The starting design is a 113-residue nanobody for which modelling finds no settled way of sitting on its target, a NADAR domain-containing protein from a marine sediment metagenome.

Target sequence: MNTIDSFRGTYAFFSNFYPAKVTYNGYTYQTSEHAFQAAKTTNKKDHDYIVNATLKQVKARSREIKSRWRPDWHSVKTVIMAEIVYHKFDQNPSLCARLKATGDAILIEGNWWRDTYWGVYEGKGKNMLGKVLMIVRNNL

Starting nanobody: QVQLVESGGGLVQPGRSLRLSCAASGYNLKRQAHAWYRQAPGKQRELVASILPHIMPIYADSVKGRFTISRDNGKNTVYLQMNSLKPEDTAVYYCNVINSIYWGQGTQVTVSS

The predicted pose of the binder on its target:
């Protein structure tokens, strides 16, 4: 199959919520989602608040501090995602091998929660996470 | 102390080229993600191009194929080569280290039709 369009089951490891430690900017996060949400923060207190969250809490905690996110967040979020995803696979050799094993398959974050920036909902979306994964696959 | 200094801006006619430089001091740029941003009057600052230590550069759609970001780790400098300039490229151009608060002062690029 030349297209993988669900990041569940066999391909759950593509999800930012998959339990894989990633070290980014000198801190080791329990998931790439924690790393991504923590990257929004501008001080240690907010950073600690995010990184100490459970997976269920991490997005909600980020929203609580939205007024204190780095002001350029929308401009940098895709670059930051690309760096975090690169480190996730570079630092986890079994996941790196599984990513490379997908060869040239098209990776699409299909979703039901209407995310059209990072993924695809009902055939629409920029699929930016899928694109980042494919770029990272080629640079590992 | 970290400093970023942009240079190379100016007034040019449409279709011409400019090369912007962002010289860094006070840290080693080869391990950091860098970006060029631009801000036109009355508009929000937008990402133009980024260069990461481990993957290919990322470009805004409006500049893809015309602009090239690069770096010279020996000179601790990031470059933006801007070809086929258009009036809509008129803006102040800033460089930034993605993971920090350090910004340069900006360099004006004006493309007059």
């Amino acid at each position: 199959m030349n297209t993988i369009d669900s990041f569940r089951g066999t391909y759950a490891f593509f999800s930012n919520f998959y339990p894989a430690k990633v070290t980014y900017n000198g801190y080791t996060y329990q998931t790439s989602e924690h790393a991504f949400q923590a990257a929004k923060t501008t001080n240690k207190k907010d950073h600690d608040y995010i990184v100490n969250a459970t997976l269920k809490q991490v997005k909600a905690r980020s929203r609580e501090i939205k007024s204190r996110w780095r002001p350029d967040w929308h401009s940098v979020k895709t670059v930051i995602m690309a760096e975090i995803v690169y480190h996730k696979f570079d630092q986890n050799p079994s996941l790196c091998a599984r990513l490379k094993a997908t060869g040239d398959a098209i990776l699409i974050e299909g979703n039901w929660w209407r995310d059209t920036y990072w993924g695809v909902y009902e055939g629409k979306g920029k699929n930016m996470l899928g694109k980042v994964l494919m770029i990272v696959r080629n640079n590992l | 102390q970290v400093q970023l200094v942009e240079s190379g801006g100016g007034l040019v006619q449409p279709g011409r080229s400019l090369r912007l430089s962002c010289a860094a001091s006070g840290y080693n740029l080869k391990r950091q993600a860098h970006a060029w941003y631009r801000q036109a009057p009355g508009k929000q600052r937008e990402l133009v191009a980024s260069i990461l230590p481990h993957i290919m550069p990322i470009y805004a759609d409006s500049v893809k194929g015309r602009f090239t970001i690069s770096r010279d780790n020996g000179k601790n400098t990031v470059y933006l080569q801007m070809n086929s300039l258009k009036p809509e490229d008129t803006a102040v151009y800033y460089c930034n280290v993605i993971n920090s608060i350090y910004w340069g002062q900006g360099t004006q690029v004006t493309v007059s039709s």

Every structure and outcome here reflects a computed view of the interface, and none was measured in a laboratory. Residues are numbered sequentially along each chain, not by an antibody scheme. Each mutant edits the current lead, the best nanobody so far.

Asn99→Gly, in CDR3, is expected to hurt. Neither version has a reliable placement on the target, so contacts cannot explain the result.

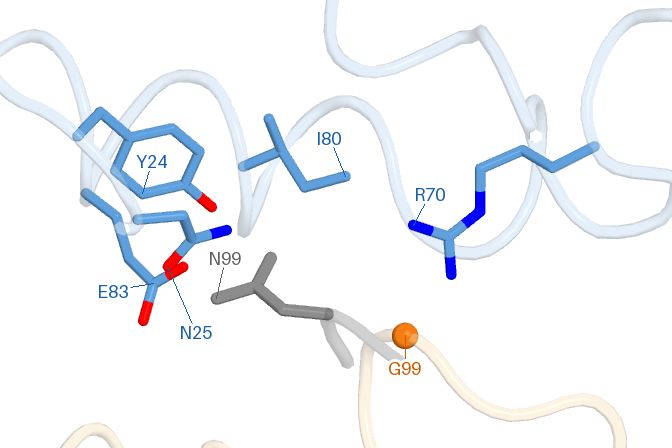
Asn99→Gly, with the old side chain in gray, the new residue in orange, and target Tyr24, Asn25, Arg70, Ile80 and Glu83 in blue. In every panel, a dashed line is a polar contact in that particular model; a bond that most other predictions lack is treated as absent in the text.

Ser50→Arg, in CDR2, is inferior by the score. A long, charged side chain replaces a small hydroxyl, and the binding mode remains unresolved.

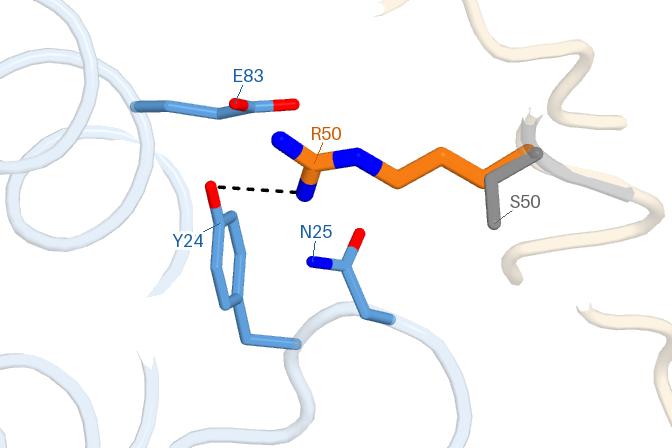
Ser50→Arg near target Tyr24, Asn25 and Glu83, with the old binder laid onto the new pose.

Ile101→Leu, in CDR3, is predicted to boost binding. The nanobody now takes a defined position, with Leu101 against target Arg70. Moving the side chain's branch one carbon outward may improve the fit to the arginine's hydrocarbon stem. This mutant becomes the current lead.

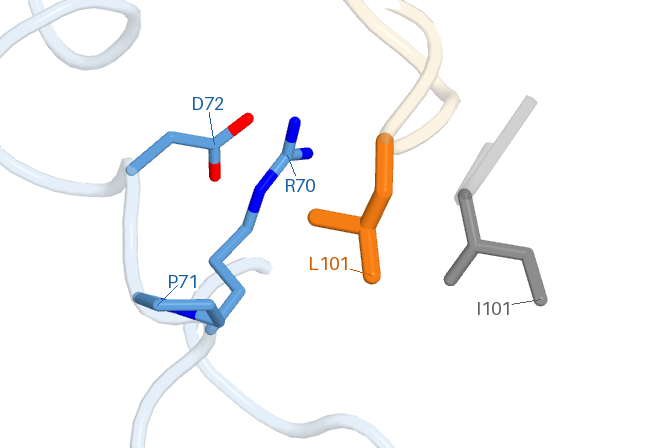
Ile101→Leu beside target Arg70, Pro71 and Asp72.

Ser100→Thr leaves predicted binding essentially unchanged. This CDR3 position hydrogen-bonds to target Arg70 through its backbone in both versions, which probably makes the extra methyl immaterial. Serine stays.

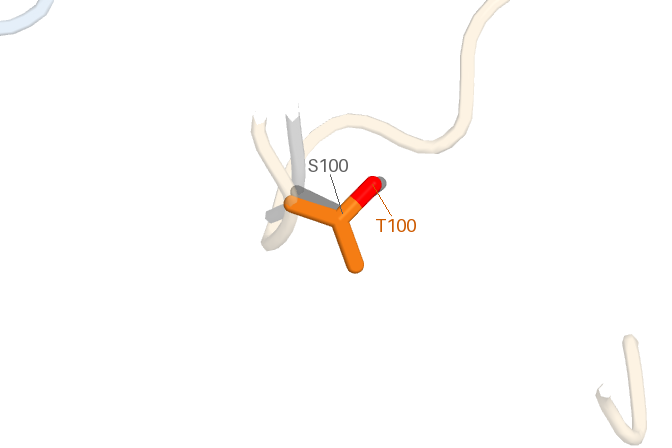
Ser100→Thr, with no target residue close enough to draw.

Leu52→Phe, in CDR2, is expected to help. Leucine touches only target Val79, whereas the ring also reaches Ala82 and Glu83 along the same helix, and binder Ile58 gains contact with target Ile135. Broader coverage of the helix is the likely benefit, and Phe52 is carried forward.

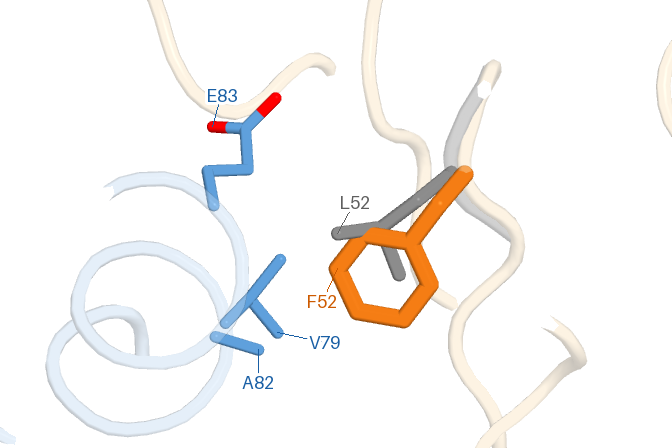
Leu52→Phe against target Val79, Ala82 and Glu83.

Ser50→Arg, repeated on this lead, is predicted to diminish binding sharply. Ser50 rests against target Val79, and with arginine the nanobody loses its defined position. A bulky charge plausibly finds neither room nor solvation on this nonpolar patch.

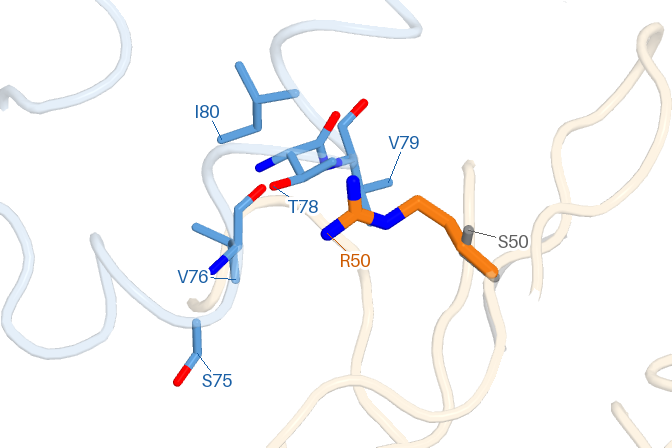
Ser50→Arg laid onto the earlier pose, near target Ser75, Val76, Thr78, Val79 and Ile80.

Phe52→Tyr is far inferior by the score. Phenylalanine lies across target Val79, Ala82 and Glu83, but one added hydroxyl leaves no dependable pose. That oxygen may crowd the helix or be buried without a partner.

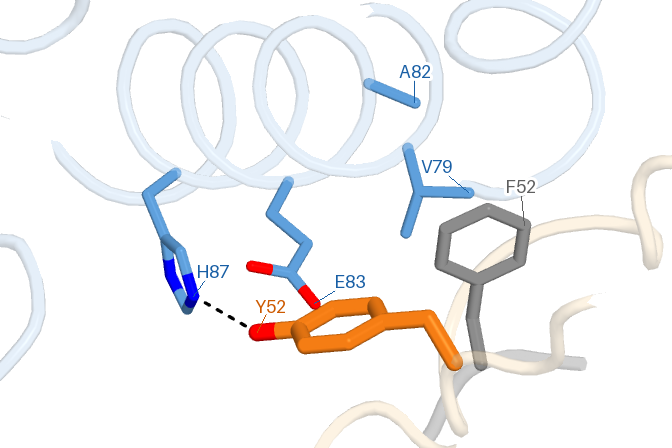
Phe52→Tyr with target Val79, Ala82, Glu83 and His87.

His54→Gly, in CDR2, is expected to hurt badly. Histidine's packing against target Tyr86 gives way to a backbone hydrogen bond with target Asn139, and the nanobody shifts. Binder Arg31 gains a salt bridge to target Asp90, and binder Ala33 trades packing against target Glu83 for a backbone hydrogen bond. Framework Tyr37 gives up its hydrogen bond and packing at target Ser75 and bonds to target Asp72. The new polar contacts apparently fail to repay the losses.

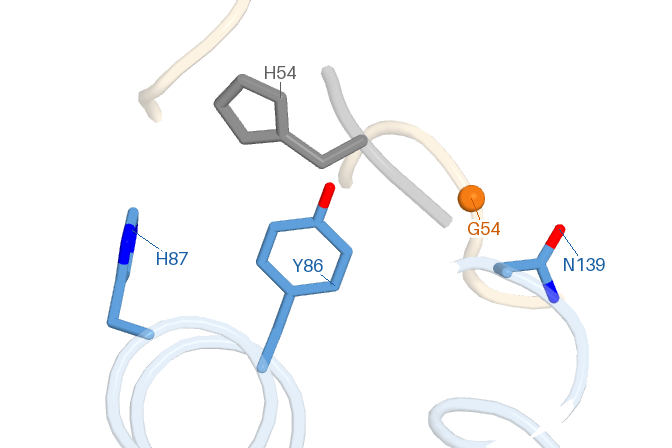
His54→Gly near target Tyr86, His87 and Asn139.

Asn99→Tyr is superior by the score and joins the current lead. Asparagine's hydrogen bond to target Asn25 disappears, and tyrosine finds no consistent partner in this pose, so the contacts do not account for the gain.

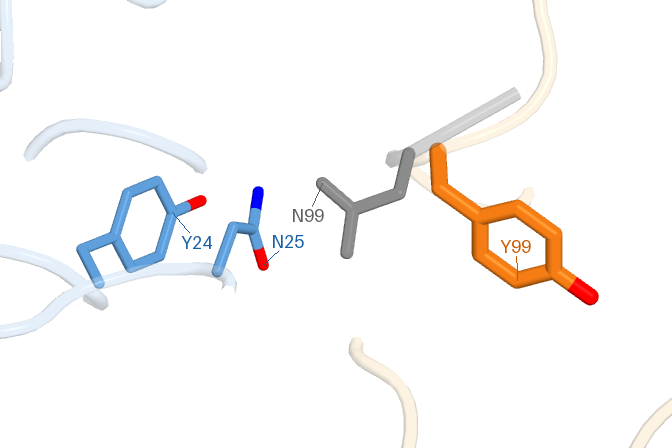
Asn99→Tyr beside target Tyr24 and Asn25.

Asn96→Ser + Ile98→Tyr, both in CDR3, is predicted to diminish binding greatly. Asn96 only grazes target Val76, but Ile98 nestles among target Val76, Val79 and Ile80 while its backbone bonds to Arg70. The mutant cannot be placed reliably. Tyrosine may be too large or polar for that cluster, although the two edits cannot be judged separately.

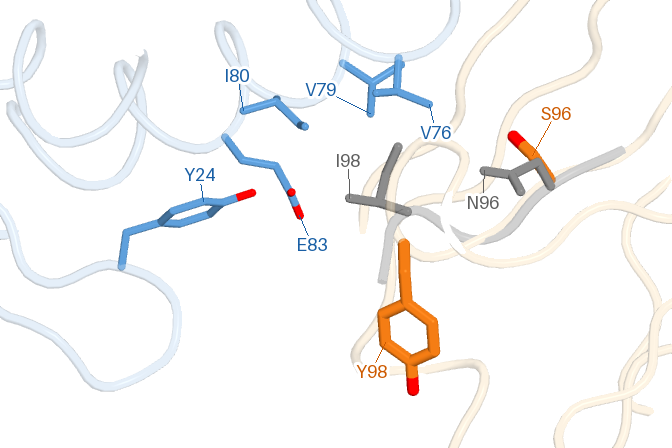
Asn96→Ser + Ile98→Tyr laid onto the earlier pose, near target Tyr24, Val76, Val79, Ile80 and Glu83.

His54→Gly + Pro57→Thr, both in CDR2, is predicted to boost binding. Position 54 again exchanges packing against target Tyr86 for a backbone bond to target Asn139, while position 57 makes no lasting contact in either form. As the nanobody shifts, its Arg31 meets target Tyr86 and gains a backbone hydrogen bond to target His87, and its Ala33 gains one to target Glu83. Framework Tyr37 and Leu47 release target Ser75 and Thr78, respectively.

Removing proline may let the loop accommodate glycine. However, Tyr99 has also arrived since glycine was tried alone, so the reversal cannot be assigned to Thr57. Both edits are kept.

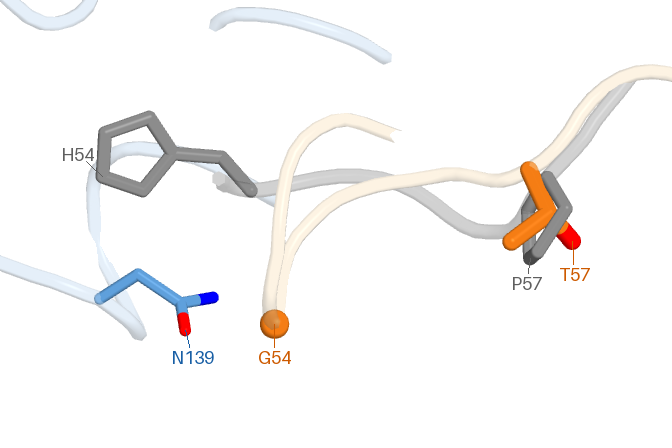
His54→Gly + Pro57→Thr near target Asn139, with the old binder laid onto the new pose.

With Phe52→Leu + Leu101→Tyr, the design is markedly inferior by the score. Leu52 keeps target Ala82 and Glu83 but misses Tyr86, which phenylalanine now reaches. Tyr101 adds target Pro71 and Asp72 to the existing contacts with Thr42 and Arg70, while binder Tyr37 loses its bond to Arg70 and its packing against Asp72. Either edit could be responsible.

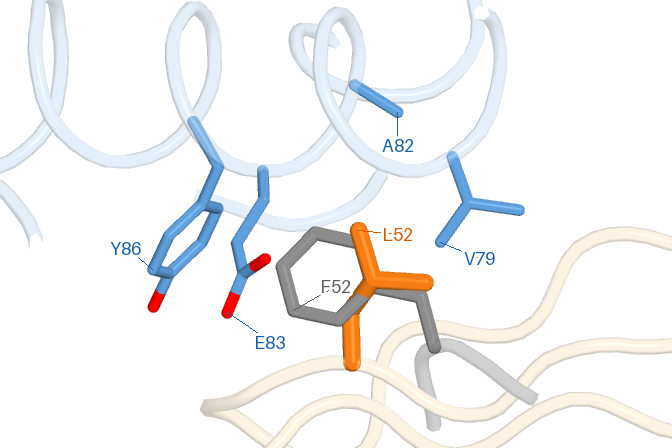
The Phe52→Leu edit with target Val79, Ala82, Glu83 and Tyr86.

Tyr99→Leu comes out about level by the score. In the current lead, Tyr99 now lies against target Tyr24, Asn25 and Ala39, hydrogen-bonds to target Tyr29 and makes a backbone bond to target Arg70. Leucine instead touches target Tyr24, Ile80 and Glu83, with a backbone bond to Asn25, and binder Leu101 loses target Thr42. One set of contacts seems to substitute for the other, and Tyr99 remains.

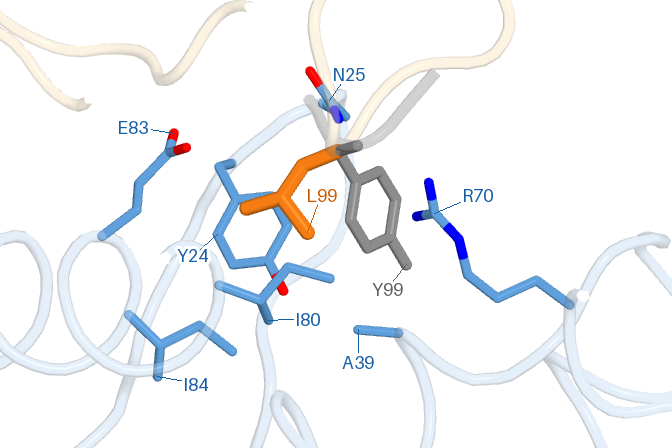
Tyr99→Leu among target Tyr24, Asn25, Ala39, Arg70, Ile80 and Glu83.

Leu29→Phe, in CDR1, is expected to hurt. Leucine leans on target His87, whereas phenylalanine holds no stable contact, perhaps because the rigid ring cannot settle into the same space.

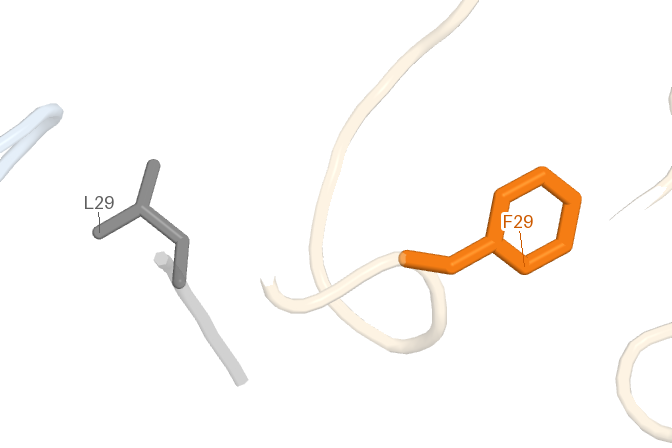
Leu29→Phe, with the old binder laid onto the new pose and no target residue near enough to draw.

Phe52→Leu on its own is predicted to diminish binding severely. Its contact with target Tyr86 is lost and the nanobody shifts. Binder Arg31 leaves target Tyr86 and His87, and binder Ala33 loses its backbone bond to target Glu83. New framework contacts, Tyr37 with target Ser75 and Leu47 with target Val79, do not compensate. The ring thus appears to hold the pose that engages CDR1, and its removal could suffice to explain the earlier double mutant.

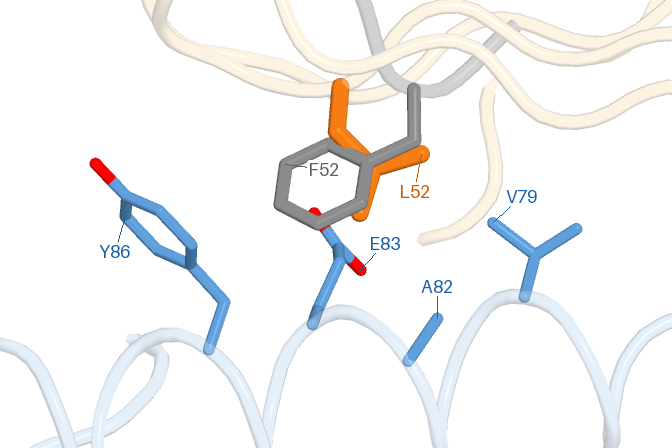
Phe52→Leu beside target Val79, Ala82, Glu83 and Tyr86.

By the score, Arg31→Leu in CDR1 is inferior. Leucine preserves packing against target Tyr86 but not the backbone hydrogen bond to target His87, which suggests that the arginine side chain helps position the loop.

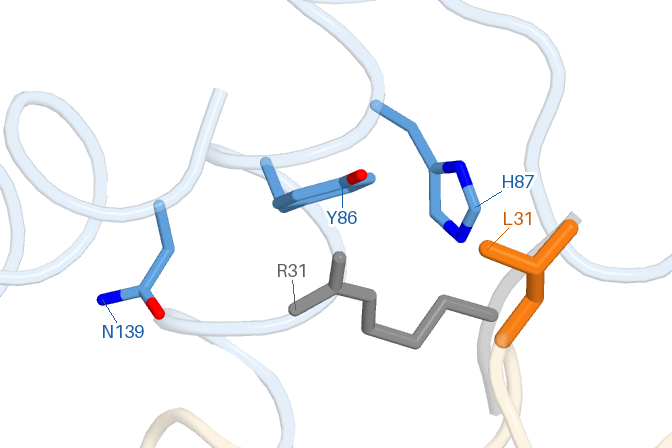
Arg31→Leu near target Tyr86, His87 and Asn139.

Ala33→Asp, also in CDR1, is expected to hurt a great deal. Alanine sits against target Glu83 and makes a backbone hydrogen bond to it, while aspartate leaves no credible pose. Repulsion between neighbouring carboxylates is a likely cause, possibly with added crowding.

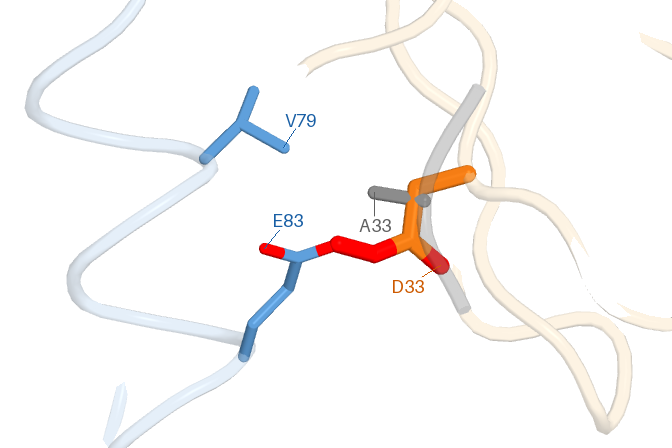
Ala33→Asp with target Val79 and Glu83.

Leu101→Glu is predicted to diminish binding. Leucine fits against target Thr42 and Arg70, but glutamate merely brushes the arginine and forms no salt bridge. Binder Ile55 also loses target Tyr86. Well-shaped nonpolar packing seems to matter more here than opposite charge.

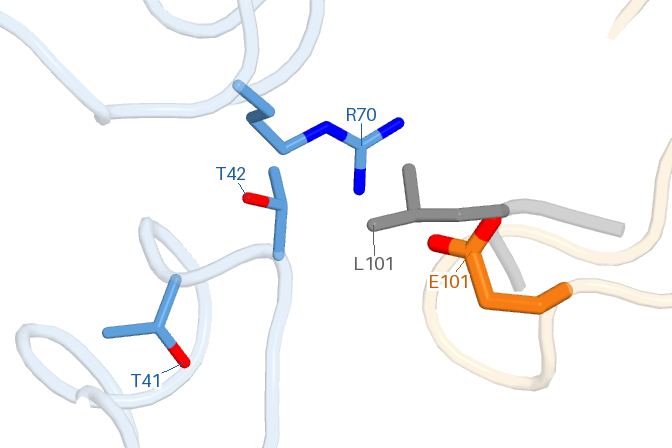
Leu101→Glu near target Thr41, Thr42 and Arg70.

The best design overall carries Leu52→Phe + His54→Gly + Pro57→Thr + Asn99→Tyr + Ile101→Leu. It is far superior to the start by the score, and its interface is modelled with confidence.

Final nanobody: QVQLVESGGGLVQPGRSLRLSCAASGYNLKRQAHAWYRQAPGKQRELVASIFPGIMTIYADSVKGRFTISRDNGKNTVYLQMNSLKPEDTAVYYCNVIYSLYWGQGTQVTVSS

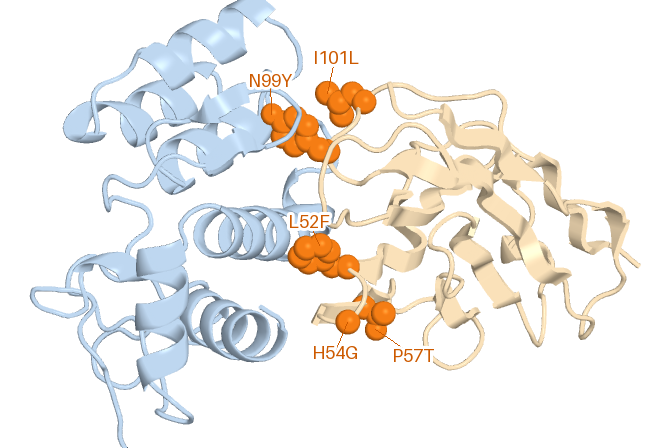
The final complex, with the target in pale blue, the binder in pale orange and the side chains that differ from the start as orange spheres.

The predictions favor a binder that covers the target helix from Ser75 to Asp90 with closely fitted, largely nonpolar side chains. Binder position 52 wants phenylalanine, spanning target Ala82, Glu83 and Tyr86. Binder Ile98 covers target Val76, Val79 and Ile80, while binder Ile55, Met56 and Ile58, none of them varied, extend the packing. Positions 33 and 50 appear best kept small and uncharged.

At one end of the interface, binder Leu29 and Arg31 are preferred against target Tyr86 and His87, and binder Lys30 forms a salt bridge with target Asp90. Binder Gly54 bonds to target Asn139, but is favored only in the design that also has Thr57 and Tyr99. At the other end, target Arg70 takes hydrogen bonds from the CDR3 backbone and framework Tyr37, with leucine preferred at binder position 101 and either tyrosine or leucine serving at 99.

The predictions argue most strongly against aspartate at binder position 33, arginine at 50, leucine or tyrosine at 52, and the pairing of Ser96 with Tyr98. They also disfavor phenylalanine at 29, leucine at 31 and glutamate at 101.